# Side-chain changes in a minibinder against RsmD

The target is 16S rRNA (guanine(966)-N(2))-methyltransferase RsmD from a Bacillota bacterium.

Target sequence: MRRYWLMRIIGGSQRHRMIKLPTVRETRATRDAVREAIFSALGSLVTDKVVLDLFAGSGAFGLEALSRGARLSIMSDHNDRCIATINENLQTLKFENGIVWHLDYLKALKRIKTENLMVDIVFLDPPYLDNLCEPVIAMLFKDNLLTEHGIIITETQKPIMIDELMFSKVRYYKYGITRVTIMWR

Starting binder sequence: MIIRIPFELRGRRYEIEVDTDNEFEVLAAIYLGMMLKTDVSKLSPEERERREQKMLDFAEEMLKFREIG

All structures and outcomes here are computed rather than measured, so real binding may differ.

## L27F and T38N

For the L27F/T38N variant, the predicted strength of binding persists. In binder helix 1, the larger F27 keeps leucine's contacts with target P135 and M139 and also reaches A138 and K142. Loop residue N38 still meets target L165 and adds a hydrogen bond to D163. These additions bring no net gain, and the starting design remains the reference.

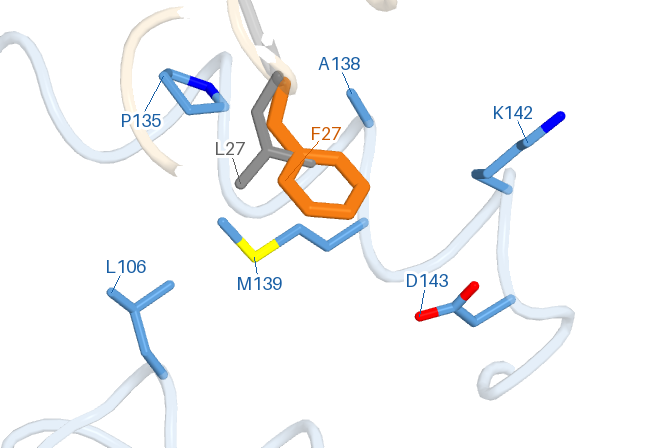
L27F near target P135, A138, M139 and K142, with the old side chain gray, the new one orange and target residues blue. Each close-up shows one of several predicted models, with close polar atoms joined by dashes; the text counts only contacts that most of the models share.

## L27M and V40L

With L27M and V40L, the modelled association seems to deteriorate sharply. Binder L27 rests on the nonpolar target residues P135 and M139, while loop residue V40 only grazes target L165. The variant cannot be placed reliably, so neither change can be singled out, and both are dropped.

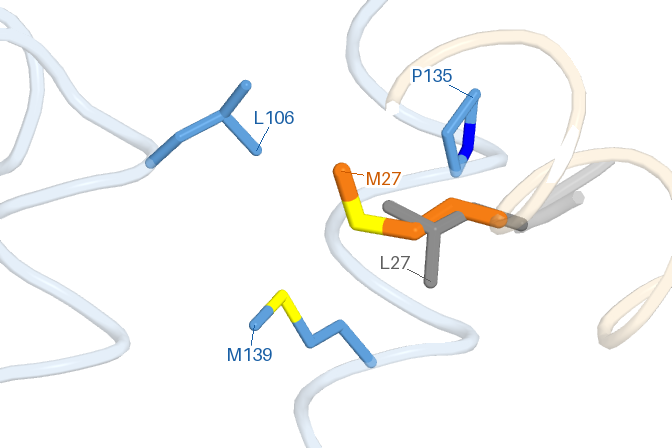
L27M beside target L106, P135 and M139.

## F24M

The F24M mutant is expected to bind about as the reference does. This helix 1 position keeps target L132 and P135 while trading N131 for Y105. A flexible nonpolar chain can apparently stand in for the ring, but the reference keeps F24.

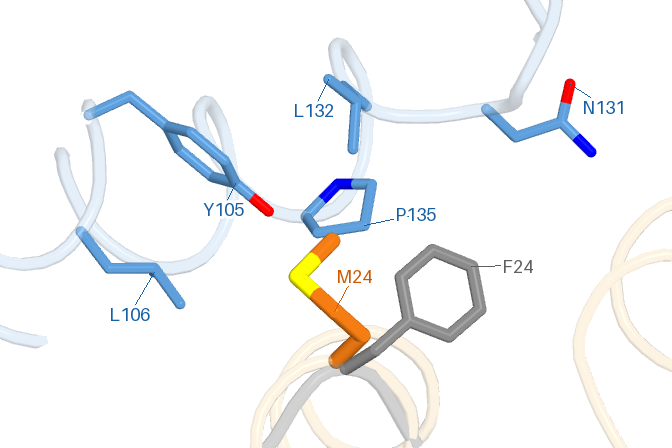
F24M among target Y105, N131, L132 and P135.

## Y31F and T38S

Swapped into the reference, Y31F and T38S impair predicted binding. In helix 1, F31 still sits against target E134, I137, A138 and M166, but lacks the hydroxyl that bonds to the M161 backbone. That loss plausibly outweighs a new hydrogen bond from binder S38 to target D163, although the two effects are not separated. Neither change is kept.

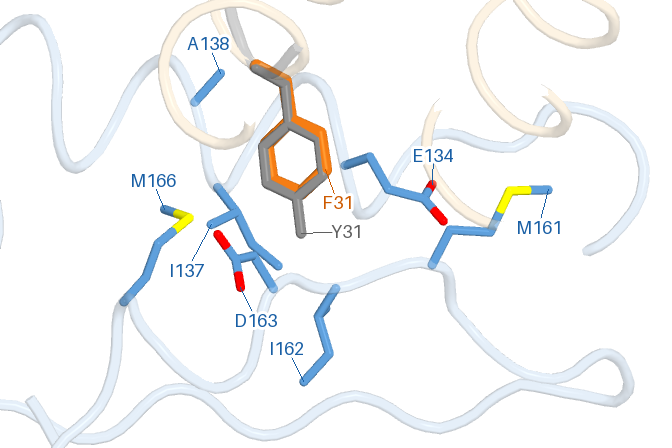
Y31F with target E134, I137, A138, M161 and M166.

## Y31F and K54R

The Y31F/K54R variant's computed affinity decreases greatly, and no dependable complex emerges. The binder again loses its tyrosine hydroxyl, while helix 2 gains a bulkier charged group at the fringe of target M161 and I162. Both Y31F variants fare poorly, which suggests that the hydroxyl matters, though neither isolates it. The reference stands.

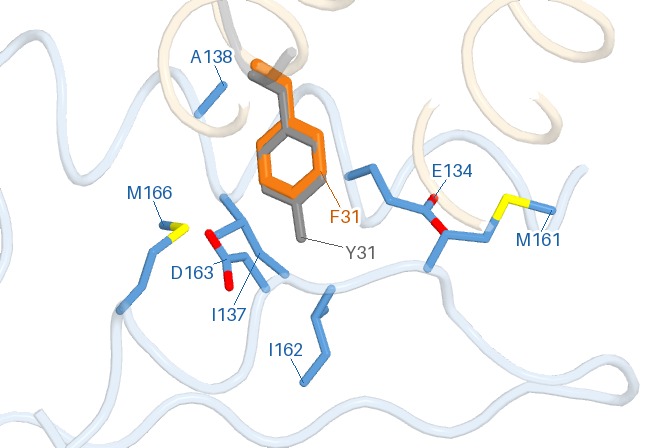
Y31F near target M161, I162 and D163.

## F24K and R51M

For the F24K/R51M variant, the predicted strength of binding shrinks drastically. Lysine brings charge to where binder F24 meets the nonpolar target residues L132 and P135, and methionine cannot form the salt bridge from R51, in helix 2, to target D163. Either could be costly, but there is no trustworthy structure to consult. Both are discarded.

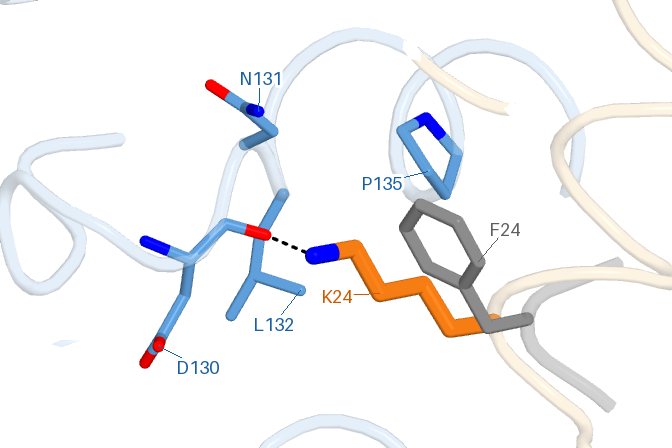
F24K beside target D130, N131, L132 and P135.

## V40T

With V40T, the modelled association seems to improve. Threonine resembles valine in shape but is more polar, and both merely brush target L165 from the loop. Elsewhere, binder K54 gains contact with target M161 and a hydrogen bond to the I162 backbone, while binder M34 and D57 lose target M166 and M161, respectively. The same shifts accompany L27F/T38N without benefit, so they do not readily explain the gain. This variant becomes the reference.

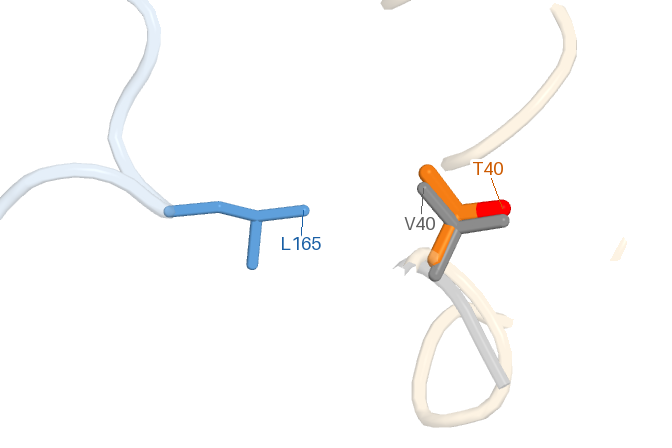
V40T near target L165.

## M62L

The M62L mutant is expected to bind far less avidly than the reference. In helix 2, M62 touches target N131 and P135, whereas leucine reaches only N131. Binder K54 also loses its packing against target M161, though binder T38 gains a hydrogen bond to target D163. A shorter, branched chain may fit poorly here, but these shifts hardly account for so large a drop. M62 stays.

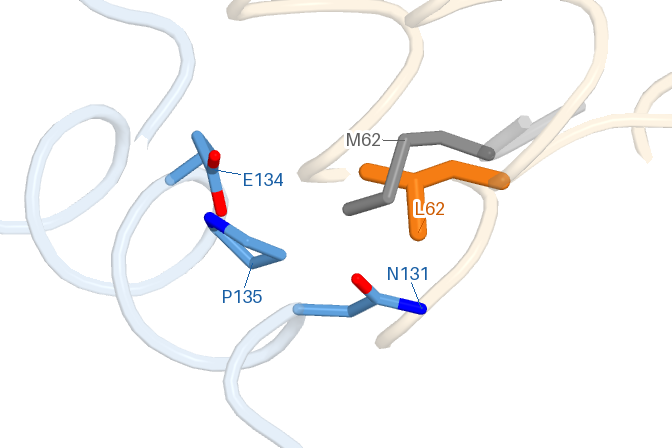
M62L beside target N131, E134 and P135.

## E23A

Introduced into the reference, E23A severely impairs predicted binding. E23, in helix 1, lies against target L106 and forms a salt bridge with K110. Alanine has neither the reach nor the charge, which probably explains why the variant finds no well-defined position on the target. E23 is retained.

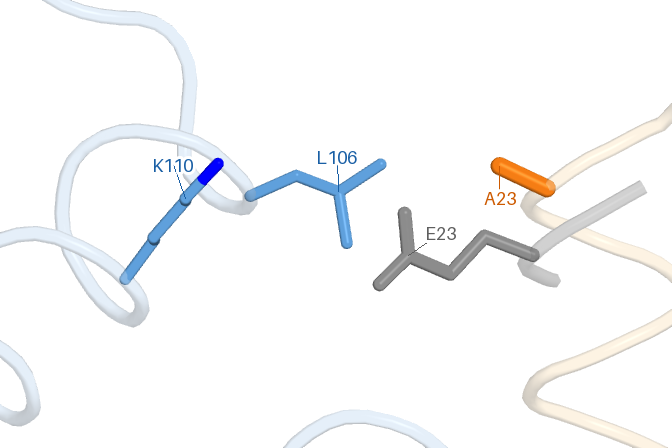
E23A with target L106 and K110.

## E61F

The E61F variant's computed affinity decreases. Either side chain at this helix 2 position contacts target M161, so the ring gains no new partner, while binder T38 adds a hydrogen bond to target D163. The contacts leave the decline unexplained, and the change is dropped.

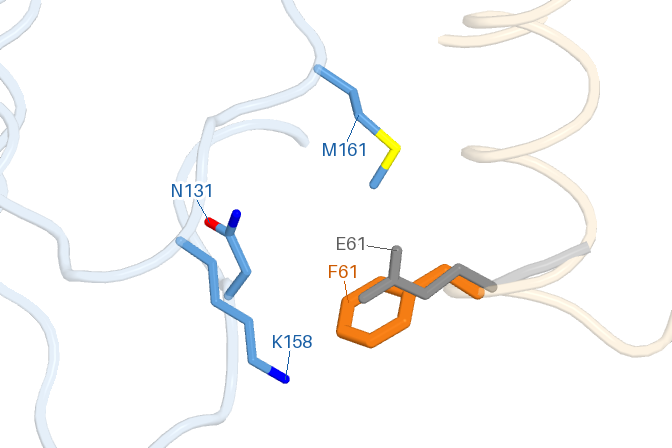
E61F near target N131, K158 and M161.

## R51H

For the R51H variant, the predicted strength of binding persists. The shorter histidine gives up the salt bridge to target D163 and the contact with L165. Meanwhile, binder T38 packs against and hydrogen-bonds to target D163, and binder M34 regains target M166, which may compensate. The reference keeps R51.

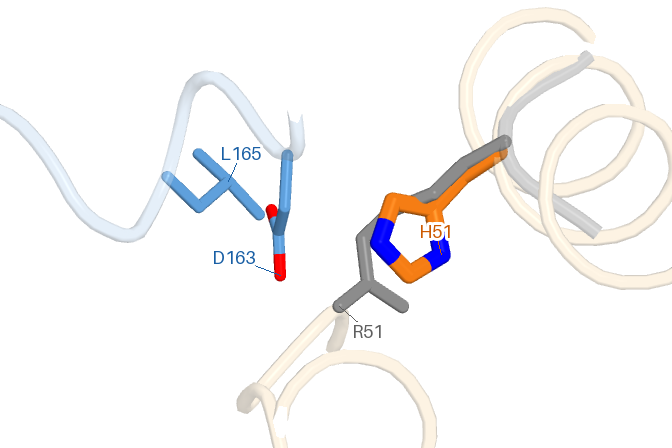
R51H beside target D163 and L165.

## M34Q and F58L

With M34Q and F58L, the modelled association seems to deteriorate badly, leaving no reliable arrangement. M34 in helix 1 covers target A138, F141 and K142, and F58 in helix 2 covers target E134 and M161. Making one polar and the other smaller may erode nonpolar packing, in unknown shares. Neither is adopted.

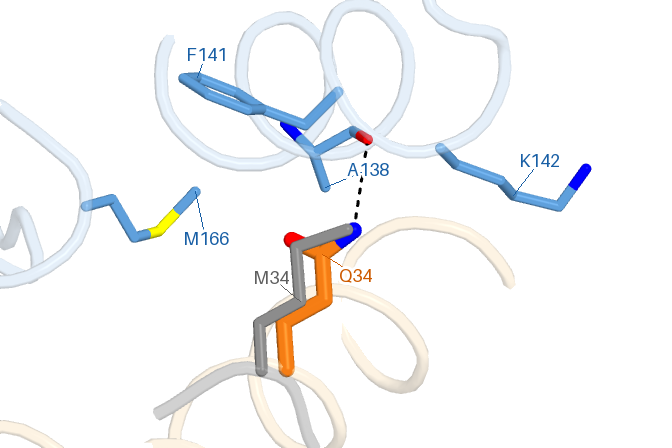
M34Q among target A138, F141, K142 and M166.

## T38A and M62R

The T38A/M62R mutant is expected to bind more avidly than the reference. Binder R62 keeps target N131, exchanges P135 for M161 and forms a salt bridge with E134. In the loop, the small A38 largely withdraws from target L165. The new charge pair is a plausible cause, although neither change is tested alone. Both join V40T in the reference.

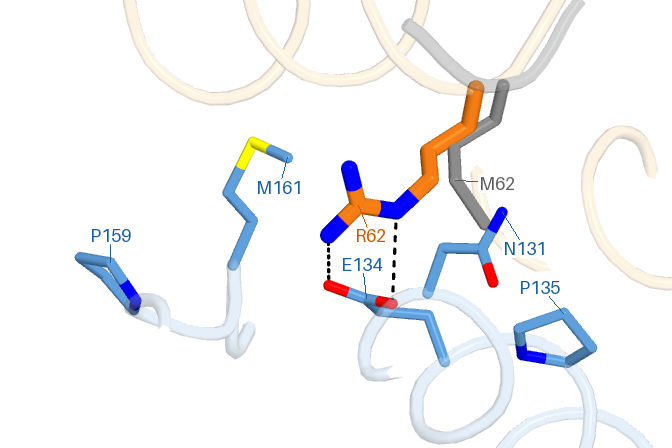
M62R with target N131, E134, P135 and M161.

## D39V and R51K

Placed in the reference, D39V and R51K greatly impair predicted binding. Valine removes a charge from a binder loop position that only skims target L165. Lysine keeps the positive charge facing target D163, but with less reach than arginine. The complex is too uncertain to reveal the cause, and both changes are dropped.

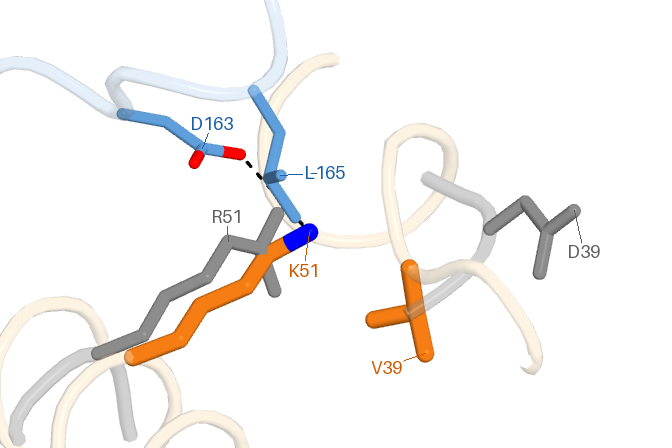
R51K and D39V near target D163 and L165.

## R51N and D57Q

The R51N/D57Q variant's computed affinity decreases steeply, again without a dependable structure. Neutral N51 cannot form a salt bridge with target D163, and binder A38 lacks the hydroxyl that may have compensated in R51H. D57Q, which removes a helix 2 charge at the edge of target M161, could also contribute. The reference is unchanged.

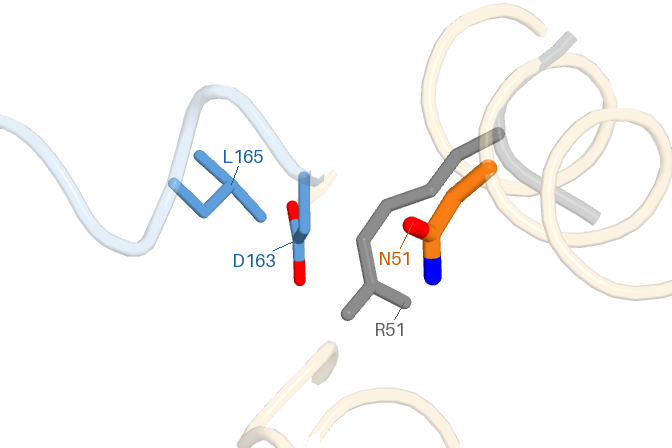
R51N beside target D163 and L165.

## F24H

With F24H, the modelled association seems to improve. Histidine preserves the ring's contacts with target N131, L132 and P135 and adds a hydrogen bond to Y105. Methionine also reaches that tyrosine without benefit, so the gain likely comes from adding a polar bond while keeping the packing. H24 enters the reference.

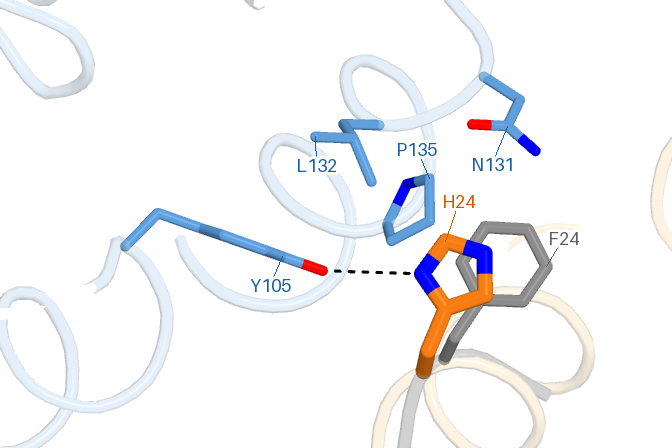
F24H among target Y105, N131, L132 and P135.

## K42S

The K42S mutant is expected to bind much as the reference does. Binder K42, in a loop, has no lasting contact with the target, and serine only brushes target L165, so little appears to be at stake. K42 stays.

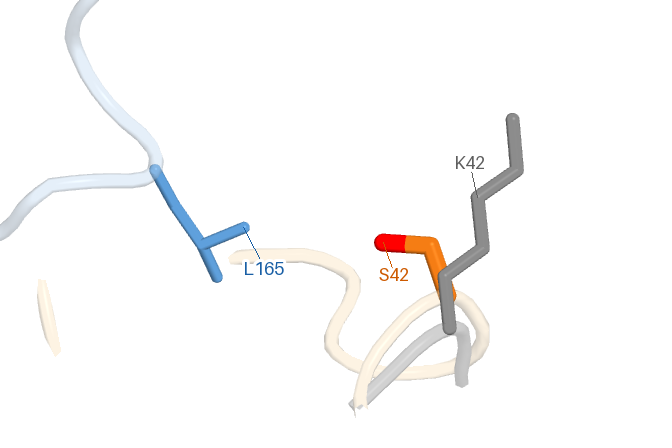
K42S near target L165.

## The design with F24H, T38A, V40T and M62R

The best design carries these four changes and is predicted to bind far better than the starting binder, with a confidently modelled interface.

Final binder sequence: MIIRIPFELRGRRYEIEVDTDNEHEVLAAIYLGMMLKADTSKLSPEERERREQKMLDFAEERLKFREIG

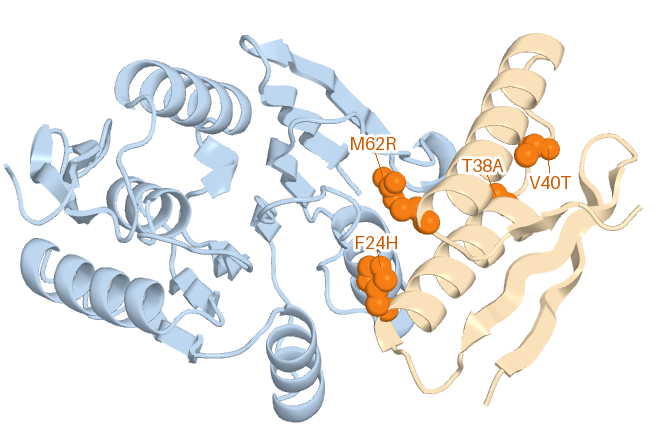
The final complex, with the target pale blue, the binder pale orange and side chains that differ from the start as orange spheres.

The predictions favor nonpolar packing along the target's P135 to K142 stretch, supplied by binder L27, I30, Y31 and M34, with binder F58 against target M161. They also favor rings that both pack and hydrogen-bond: binder H24 with target Y105, and binder Y31 with the backbone of target M161 and D163.

Around this core, the favored binder offers complementary charges: E23 for target K110, R62 for target E134 and R51 for target D163, although histidine is tolerated at 51 when T38 is present. Binder K54 bonds to the target's I162 backbone, and threonine is preferred to valine at binder position 40 for reasons that remain unclear.

The clearest changes to avoid in the binder are alanine at 23, leucine at 62 and phenylalanine at 61. Paired changes also caution, less decisively, against removing the Y31 hydroxyl, placing lysine at 24, or making M34 polar while shrinking F58.